An isoleucine on an exposed strand lay at the heart of this site, offering a binder both a hydrophobic side chain and a backbone open to hydrogen bonding. It belonged to a TRAM domain-containing protein from Halobacteria, the target of an 89-residue helical minibinder. Nothing here was measured: every structure and outcome was a computed prediction.

Target sequence: MAADLPNRDELVQGMTVEIEQENGDRIRGEVGVILTDERTHPEGILVKVKSGAQGRVKRIGPDL

Starting binder: HLIEELERLRALHREFLRRAREAVKEDPSVAWVYDTNRELLRKLRRFLREYARGASEEELRDKVDFYRMNAEMFRELIEEIEEELRRAQ

This is the structural model for those sequences.
Amino acid sequence: MAADLPNRDELVQGMTVEIEQENGDRIRGEVGVILTDERTHPEGILVKVKSGAQGRVKRIGPDL
Amino acid sequence: HLIEELERLRALHREFLRRAREAVKEDPSVAWVYDTNRELLRKLRRFLREYARGASEEELRDKVDFYRMNAEMFRELIEEIEEELRRAQ
Repeated sequence: MAADLPNRDELVQGMTVEIEQENGDRIRGEVGVILTDERTHPEGILVKVKSGAQGRVKRIGPDL
Repeated sequence: HLIEELERLRALHREFLRRAREAVKEDPSVAWVYDTNRELLRKLRRFLREYARGASEEELRDKVDFYRMNAEMFRELIEEIEEELRRAQ
């Protein structure tokens, strides 16, 4: 069963998120730019964090 | 009026691209900001040229929301970068 993945409306600049990169690695970073122009995506919203690393947002909020 | 807002956002994204280009000259490590801004601007230009006149009001509003959000994010990124470059003087 698919988990509830954060949608685009839940993301703001500088928010700490967990992203999954193409190689499967999960890293934490601050949202820099949002790349997915749809409100939702089944694999997560594609972003770049402030280091320039790219990935799909998997988790947000206080448990990070 | 939603198309007019997208045209204003295109101009705003173009300004951020210019500022990012200048920043990269002084600090190449921020090139990803320039590259990403350039890609988003290309997509917005293409949307305005090819799809906007046929798009529903809902689709246009969603595009406005997306590019407004990214304009704010680029503004904050560029301002942080420019602040750091001033401190390095």

The binder's third helix supplied most of the starting interface. Its Phe66 lay across target Arg8 and the stretch from that isoleucine, Ile34, to Asp37, while its Lys63 and Glu80 formed salt bridges on either side. From the second helix, binder Trp32 and Thr36 met target Val33 and Lys48. Each variant carried binder mutations and was compared with the baseline, the best design up to that point.

The first variant was p.Lys63Met/p.Phe66Ile/p.Asn70Ile. Beside Phe66, binder Lys63 had paired with target Asp37, and binder Asn70 had hydrogen-bonded to the target's Ile34 backbone. The combination was a large predicted loss for binding. The binder could no longer be placed reliably, perhaps because two polar links and a broad ring had vanished together.

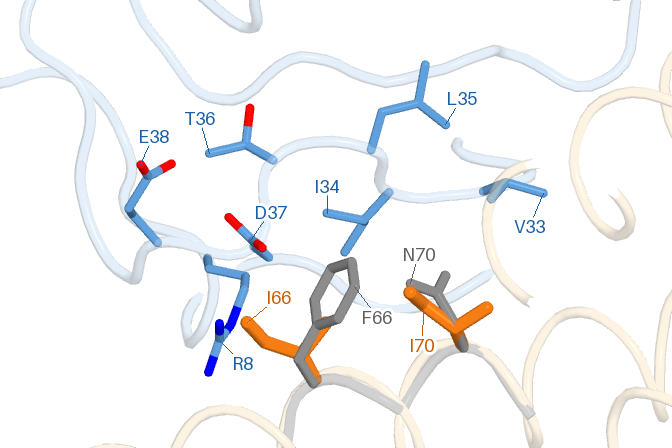
Mutations p.Phe66Ile/p.Asn70Ile are overlaid on the earlier pose, with old side chains gray, new ones orange, and target residues, including Arg8 and Ile34, blue. In every panel, a dashed line is a polar contact in that particular model; a bond that most other predictions lack is treated as absent in the text.

Next, p.Glu76Val replaced a third-helix glutamate that rested against target Gln13. The modelled interface was plausibly more stable, and this variant became the baseline. Valine kept the contact, although binder Met73 lost a backbone hydrogen bond with the same glutamine. A compact, uncharged side chain may have been cheaper to strip of water there than a carboxylate.

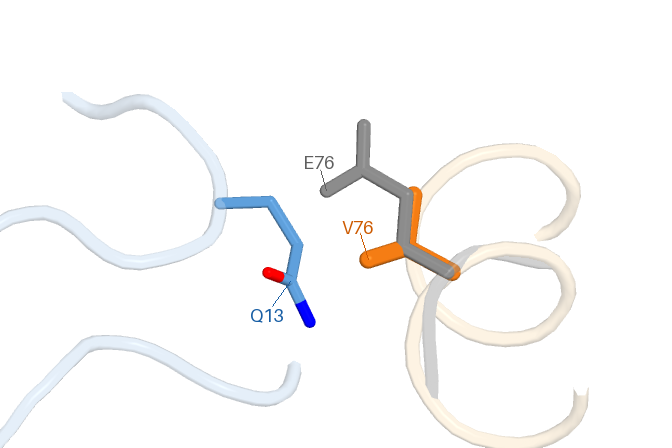
Mutation p.Glu76Val is shown beside target Gln13.

In the second helix, p.Leu40Trp enlarged a residue that only grazed target Val33 and Leu35. Predicted affinity was much lower. The tryptophan reached target Ile34 through Asp37 and hydrogen-bonded to the Ile34 backbone, but binder Thr36 lost target Lys48, and binder Trp32 lost target Ser51. The bulky ring probably made its new contacts at the expense of better ones.

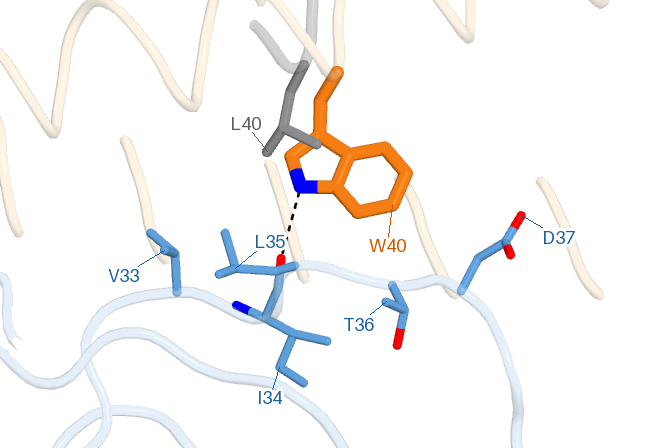
Mutation p.Leu40Trp is shown with target Val33 through Asp37.

The variant p.Phe66His/p.Phe74Met/p.Val76Leu altered third-helix residues that touched, respectively, the target's Leu35 to Asp37 loop, Val33 and Gln13. Binding was predicted to be severely compromised. His66 and Leu76 merely brushed the target, and Met74 made no lasting contact. Losing both phenyl rings plausibly thinned the hydrophobic centre, though the individual effects could not be separated.

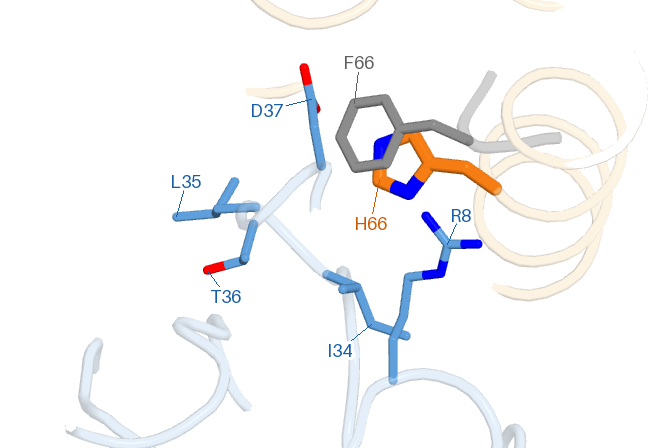
Mutation p.Phe66His is shown with target Arg8 and Ile34 through Asp37.

With p.Met73Thr, a short polar residue replaced a third-helix methionine that spanned target Val12, Gln13, Val33 and Ile34. The binder's modelled hold loosened. Threonine retained only Gln13 and Val33 of that set, and binder Leu77 came away from target Gly32 and Lys50. A beta-branched side chain may have sat awkwardly in the helix and disturbed neighbouring packing.

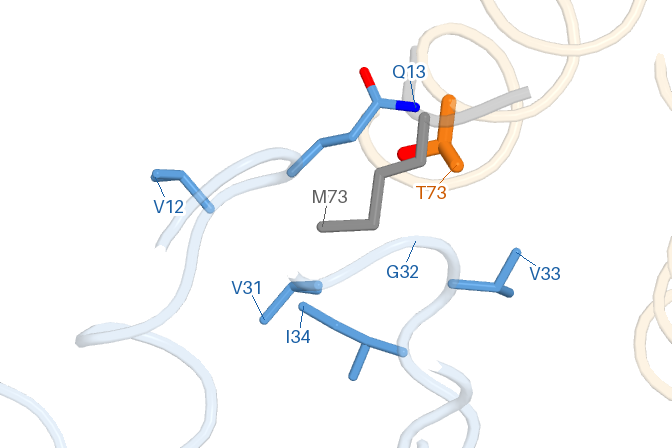
Mutation p.Met73Thr is shown among target Val12, Gln13, Val33 and Ile34.

The mutation p.Asp62Asn neutralised a third-helix aspartate that formed a salt bridge with target Arg39. This variant was expected to far surpass the baseline in binding, and it was carried forward. Asparagine hydrogen-bonded to target Arg8 and the backbone of target Asp37. An amide can donate as well as accept hydrogen bonds, which likely suited this spot better than a carboxylate that only accepts.

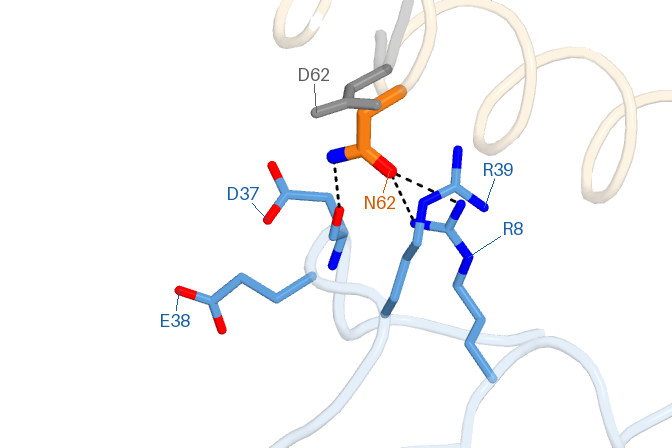
Mutation p.Asp62Asn is shown with target Arg8, Asp37 and Arg39.

In the first helix, p.Leu12Ala trimmed a leucine with no persistent target contact. It was computed to be binding-neutral and was not kept. Alanine also stayed clear of the target, and the packing lost at binder Met73 and Leu77 apparently cost little.

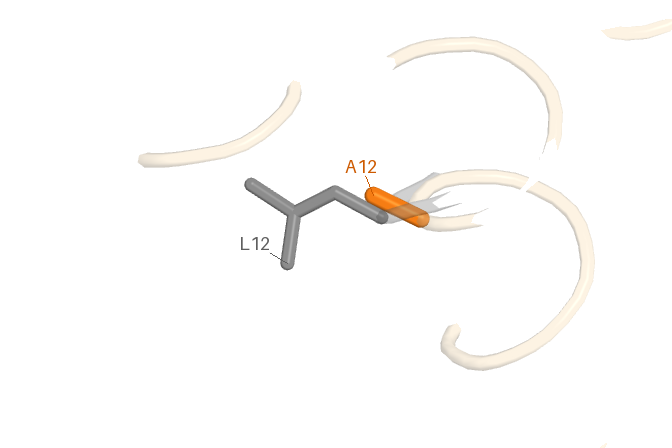
Mutation p.Leu12Ala is shown with no target residue close enough to draw.

The mutation p.Glu58Asp shortened a third-helix glutamate that likewise had no settled partner on the target. The predicted interface was plausibly as stable as before, so the baseline stood. Aspartate found no regular partner either, and it preserved the charge, which may explain the lack of effect.

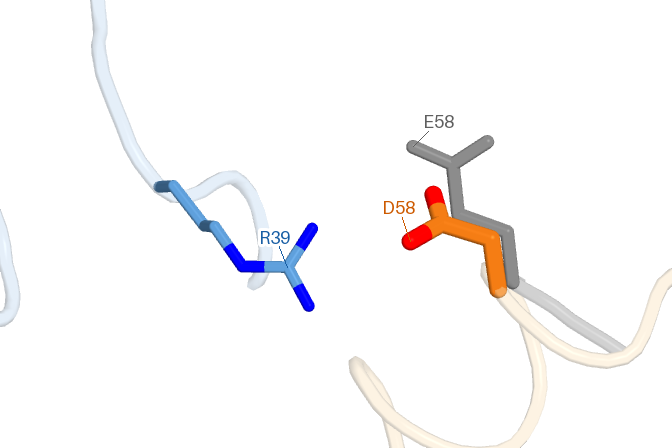
Mutation p.Glu58Asp is shown near target Arg39.

Then p.Asn62Phe put a ring in place of the amide linking target Arg8 and Asp37. Computed affinity was lower. Phenylalanine did not engage the target, and binder Phe66 lost its packing against target Arg8 and Ile34. The asparagine's hydrogen bonds may therefore also have helped seat the ring one helical turn away.

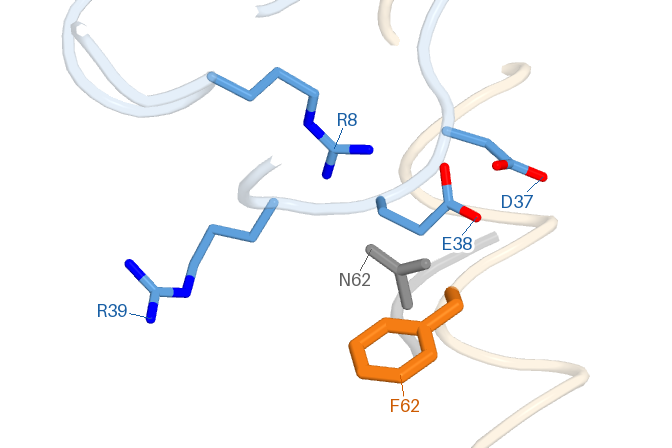
Mutation p.Asn62Phe is shown with target Arg8, Asp37 and Arg39.

The mutation p.Trp32Phe shrank the second-helix ring that lay against target Lys48, Lys50, Ser51 and Gly52 and hydrogen-bonded to the Lys50 backbone. By prediction, binding would probably be badly compromised. Phenylalanine touched only Lys50 and Gly52 on the target. Being aromatic was apparently not enough, as the smaller ring lacked both the indole's breadth and its hydrogen-bond donor.

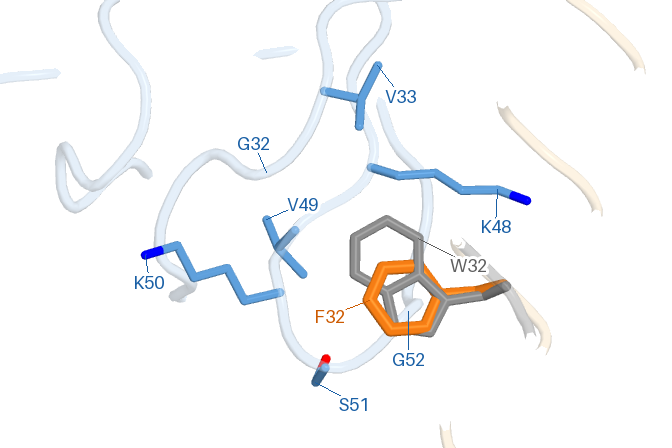
Mutation p.Trp32Phe is shown with target Val33 and Lys48 through Gly52.

In p.Thr36Glu/p.Phe66Glu/p.Leu77Tyr, the central phenylalanine changed along with the threonine bonded to target Lys48 and the leucine resting on target Gly32 and Lys50. The predicted hold loosened sharply, and no dependable bound arrangement emerged. Putting a carboxylate beside target Ile34 and the acidic Asp37 was one plausible cause, but either accompanying mutation could have contributed.

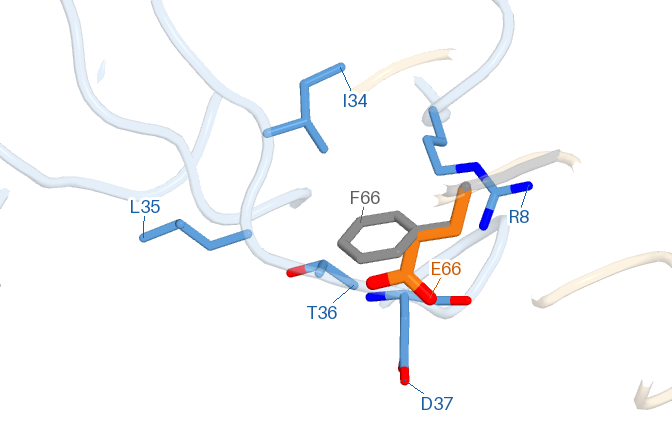
Mutation p.Phe66Glu is overlaid on the earlier pose beside target Arg8, Ile34 and Asp37.

The variant p.Lys63Met/p.Phe66Tyr/p.Glu80Leu added a hydroxyl to the central ring and replaced the residues paired with target Asp37 and Lys50. It was expected to fall far short of the baseline in binding. Its position on the target was uncertain, possibly because hydrophobic side chains could not replace the two salt bridges that had helped align the helix.

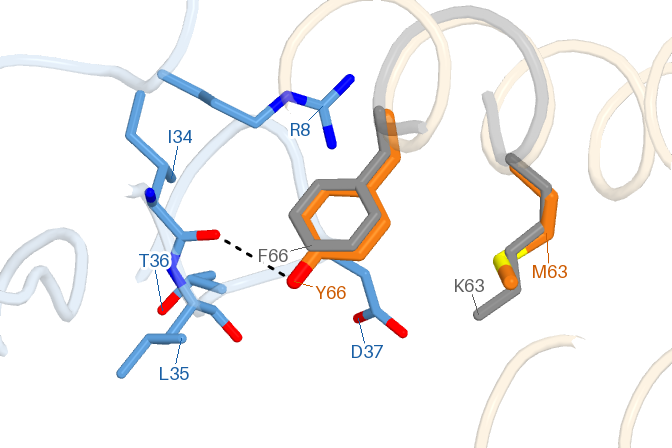
Mutations p.Lys63Met/p.Phe66Tyr are shown with target Arg8 and Ile34 through Asp37.

Next came p.Trp32Leu/p.Asn62Tyr/p.Val76Lys, at positions that met the target's Lys50 loop, its Arg8 and Asp37, and its Gln13, respectively. This was a heavy predicted loss for binding. There was no trustworthy complex to inspect, but the result agreed with the earlier single replacements of binder Trp32 and Asn62.

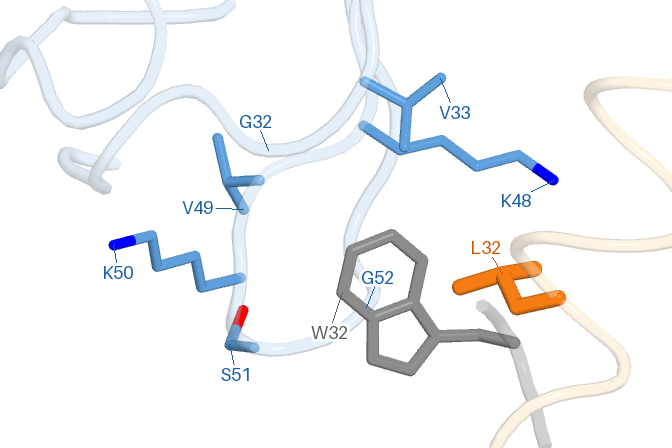
Mutation p.Trp32Leu is shown with target Val33 and Lys48 through Gly52.

The variant p.His1Ser/p.Glu58Asp/p.Met73Ala changed two residues without regular target contacts, plus the methionine then covering target Val12, Gln13 and Val31 through Ile34. The modelled interface was plausibly more stable, and all three mutations entered the baseline. Ser1 stayed free, Ala73 touched only target Gln13, and Asp58 formed a salt bridge with target Arg39. Binder Asn62 also gained contact with that arginine, and binder Trp32 with target Val33. Small, helix-friendly alanine may have let the binder settle in a way threonine had not. Still, no single mutation could be credited, and p.Glu58Asp alone had been neutral.

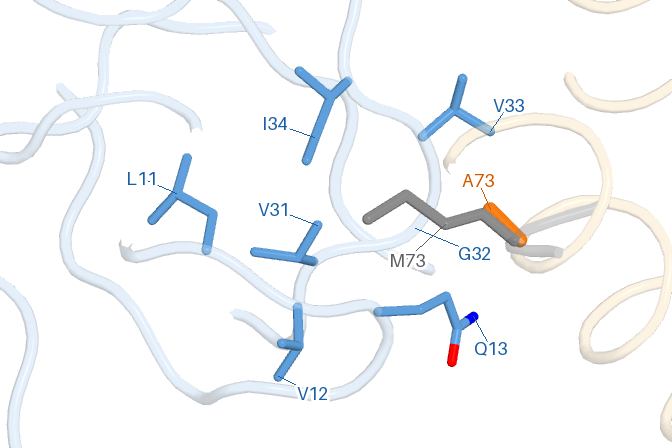
Mutation p.Met73Ala is shown among target Val12, Gln13 and Val31 through Ile34.

The mutation p.Phe66Met substituted a flexible chain for the ring spanning target Arg8 and Ile34 through Asp37. Predicted affinity was lower. Methionine kept the target's Leu35 to Asp37 loop but missed its Arg8 and Ile34, and binder Asp58 lost its salt bridge. A broad, flat ring seemed better able to reach both sides of this patch.

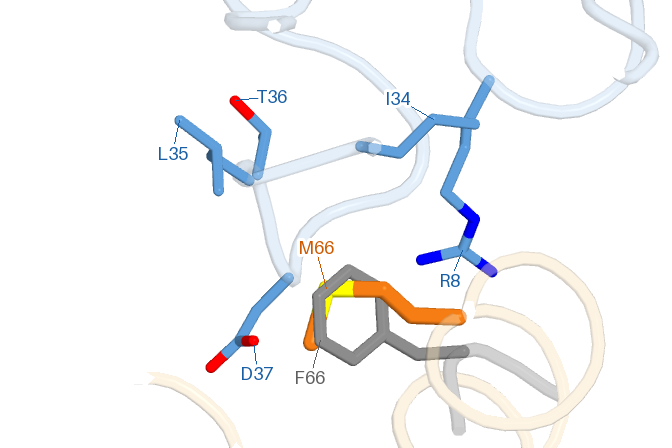
Mutation p.Phe66Met is shown with target Arg8 and Ile34 through Asp37.

In p.Asn62Tyr/p.Phe66Tyr/p.Val76Asn, the same ring changed together with the amide bonded to target Arg8 and Asp37 and the valine against target Gln13. Binding was computed to be greatly compromised. Tyr66 hydrogen-bonded to the target backbone and Asn76 to target Gln13, but Tyr62 only leaned on target Arg39, which lost its salt bridge to binder Asp58. The new bonds probably could not make up for those surrendered around binder position 62.

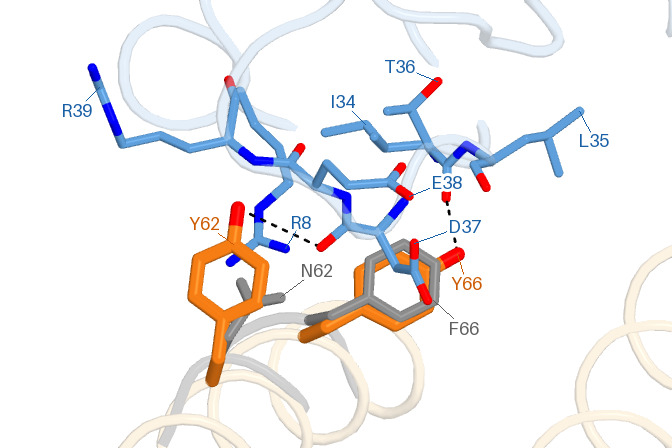
Mutations p.Asn62Tyr/p.Phe66Tyr are shown with target Arg8 and Ile34 through Arg39.

The variant p.Phe66Tyr/p.Ala73Leu/p.Val76Thr altered the central ring and both residues resting on target Gln13. The predicted hold was essentially unchanged, and the baseline stayed. Tyr66 added a hydrogen bond to the target's Ile34 backbone, Thr76 kept target Gln13, and Leu73 extended to target Val31, Gly32 and Ile34. Binder Phe74 lost target Val33, however, so gains and losses may have cancelled.

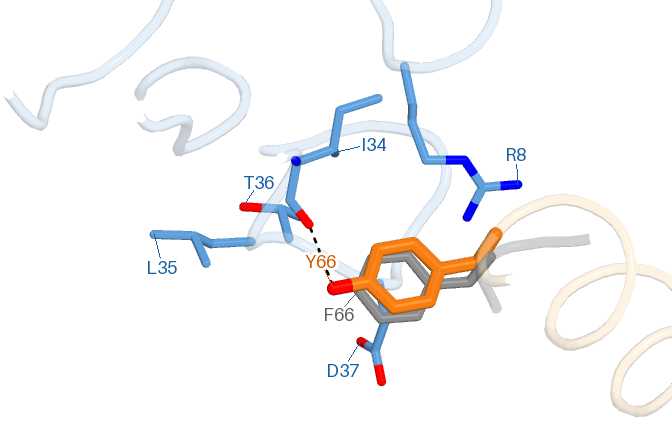
Mutation p.Phe66Tyr is shown with target Arg8 and Ile34 through Asp37.

With p.Asp58Thr/p.Phe66Tyr/p.Leu77Glu, the ring changed alongside the aspartate paired with target Arg39 and the leucine against target Gly32 and Lys50. The variant was expected to bind far less well than the baseline. Tyr66 kept the ring's contacts, but Thr58 left the target, and Glu77 traded packing on target Gly32 for a hydrogen bond to target Gln13. The lost salt bridge, the lost hydrophobic cover, or both were likely responsible.

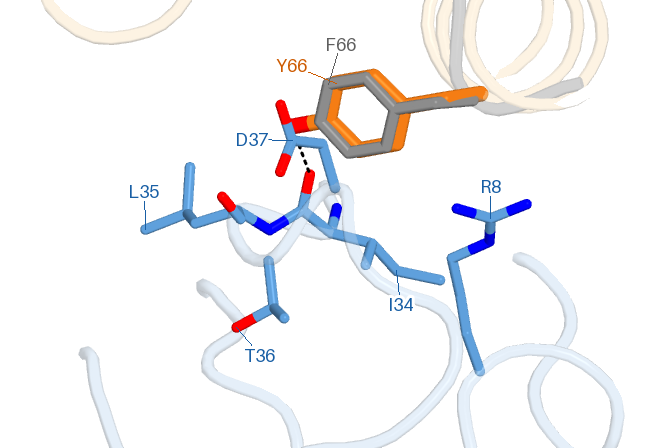
Mutation p.Phe66Tyr is shown beside target Arg8, Ile34, Leu35 and Asp37.

On its own, p.Phe66Tyr added just a hydroxyl to the ring over target Arg8 and Ile34 through Asp37. It was predicted to be binding-neutral and was not adopted. Tyrosine preserved the packing and hydrogen-bonded to the backbone of target Ile34 and Leu35, perhaps only repaying the cost of burying its hydroxyl. This suggested that the losses in earlier variants containing Tyr66 had come mainly from their other mutations.

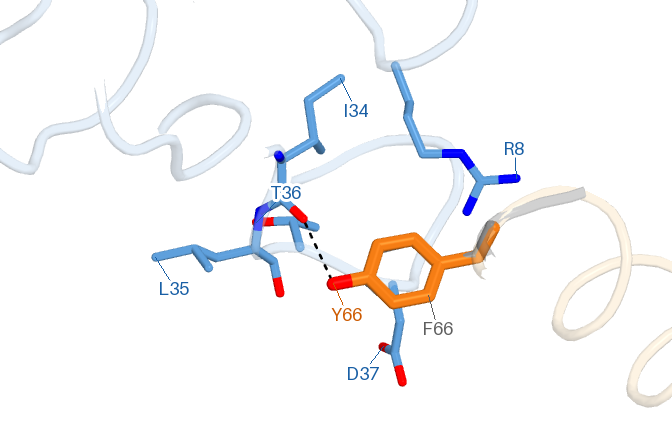
Mutation p.Phe66Tyr is shown against target Arg8 and Ile34 through Asp37.

The best design overall carried p.His1Ser/p.Glu58Asp/p.Asp62Asn/p.Met73Ala/p.Glu76Val. It was predicted to bind far better than the starting binder, through a confidently modelled interface.

Final binder: SLIEELERLRALHREFLRRAREAVKEDPSVAWVYDTNRELLRKLRRFLREYARGASEDELRNKVDFYRMNAEAFRVLIEEIEEELRRAQ

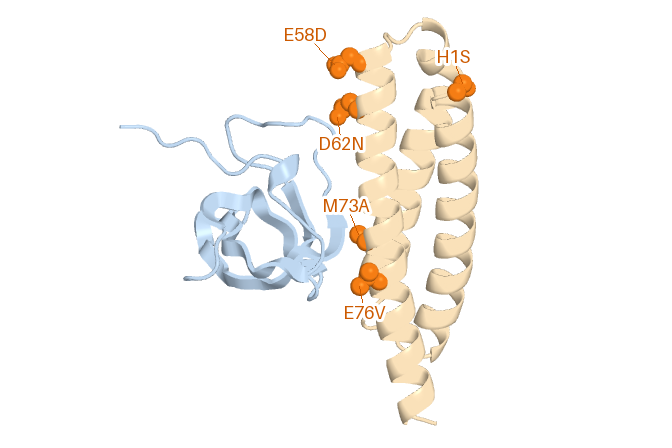
The final complex is shown with the target pale blue, the binder pale orange, and side chains that differ from the start as orange spheres.

The predictions favoured two aromatic anchors on the binder: tryptophan at 32 against target Lys48 to Gly52, and phenylalanine or tyrosine at 66 across target Arg8 and Ile34 to Asp37. They also favoured asparagine at 62, linking target Arg8 with the Asp37 backbone, and valine over glutamate at 76. Alanine at 73 and aspartate at 58 were preferred only as part of a combination. Evidence for keeping the binder's salt-bridging Lys63 and Glu80, hydrogen-bonding Thr36 and Asn70, and hydrophobic Phe74 and Leu77 likewise came from grouped mutations. The binder changes to avoid, by these predictions, were a smaller side chain at 32, tryptophan at 40, a ring at 62, threonine at 73, and loss of the six-membered ring at 66.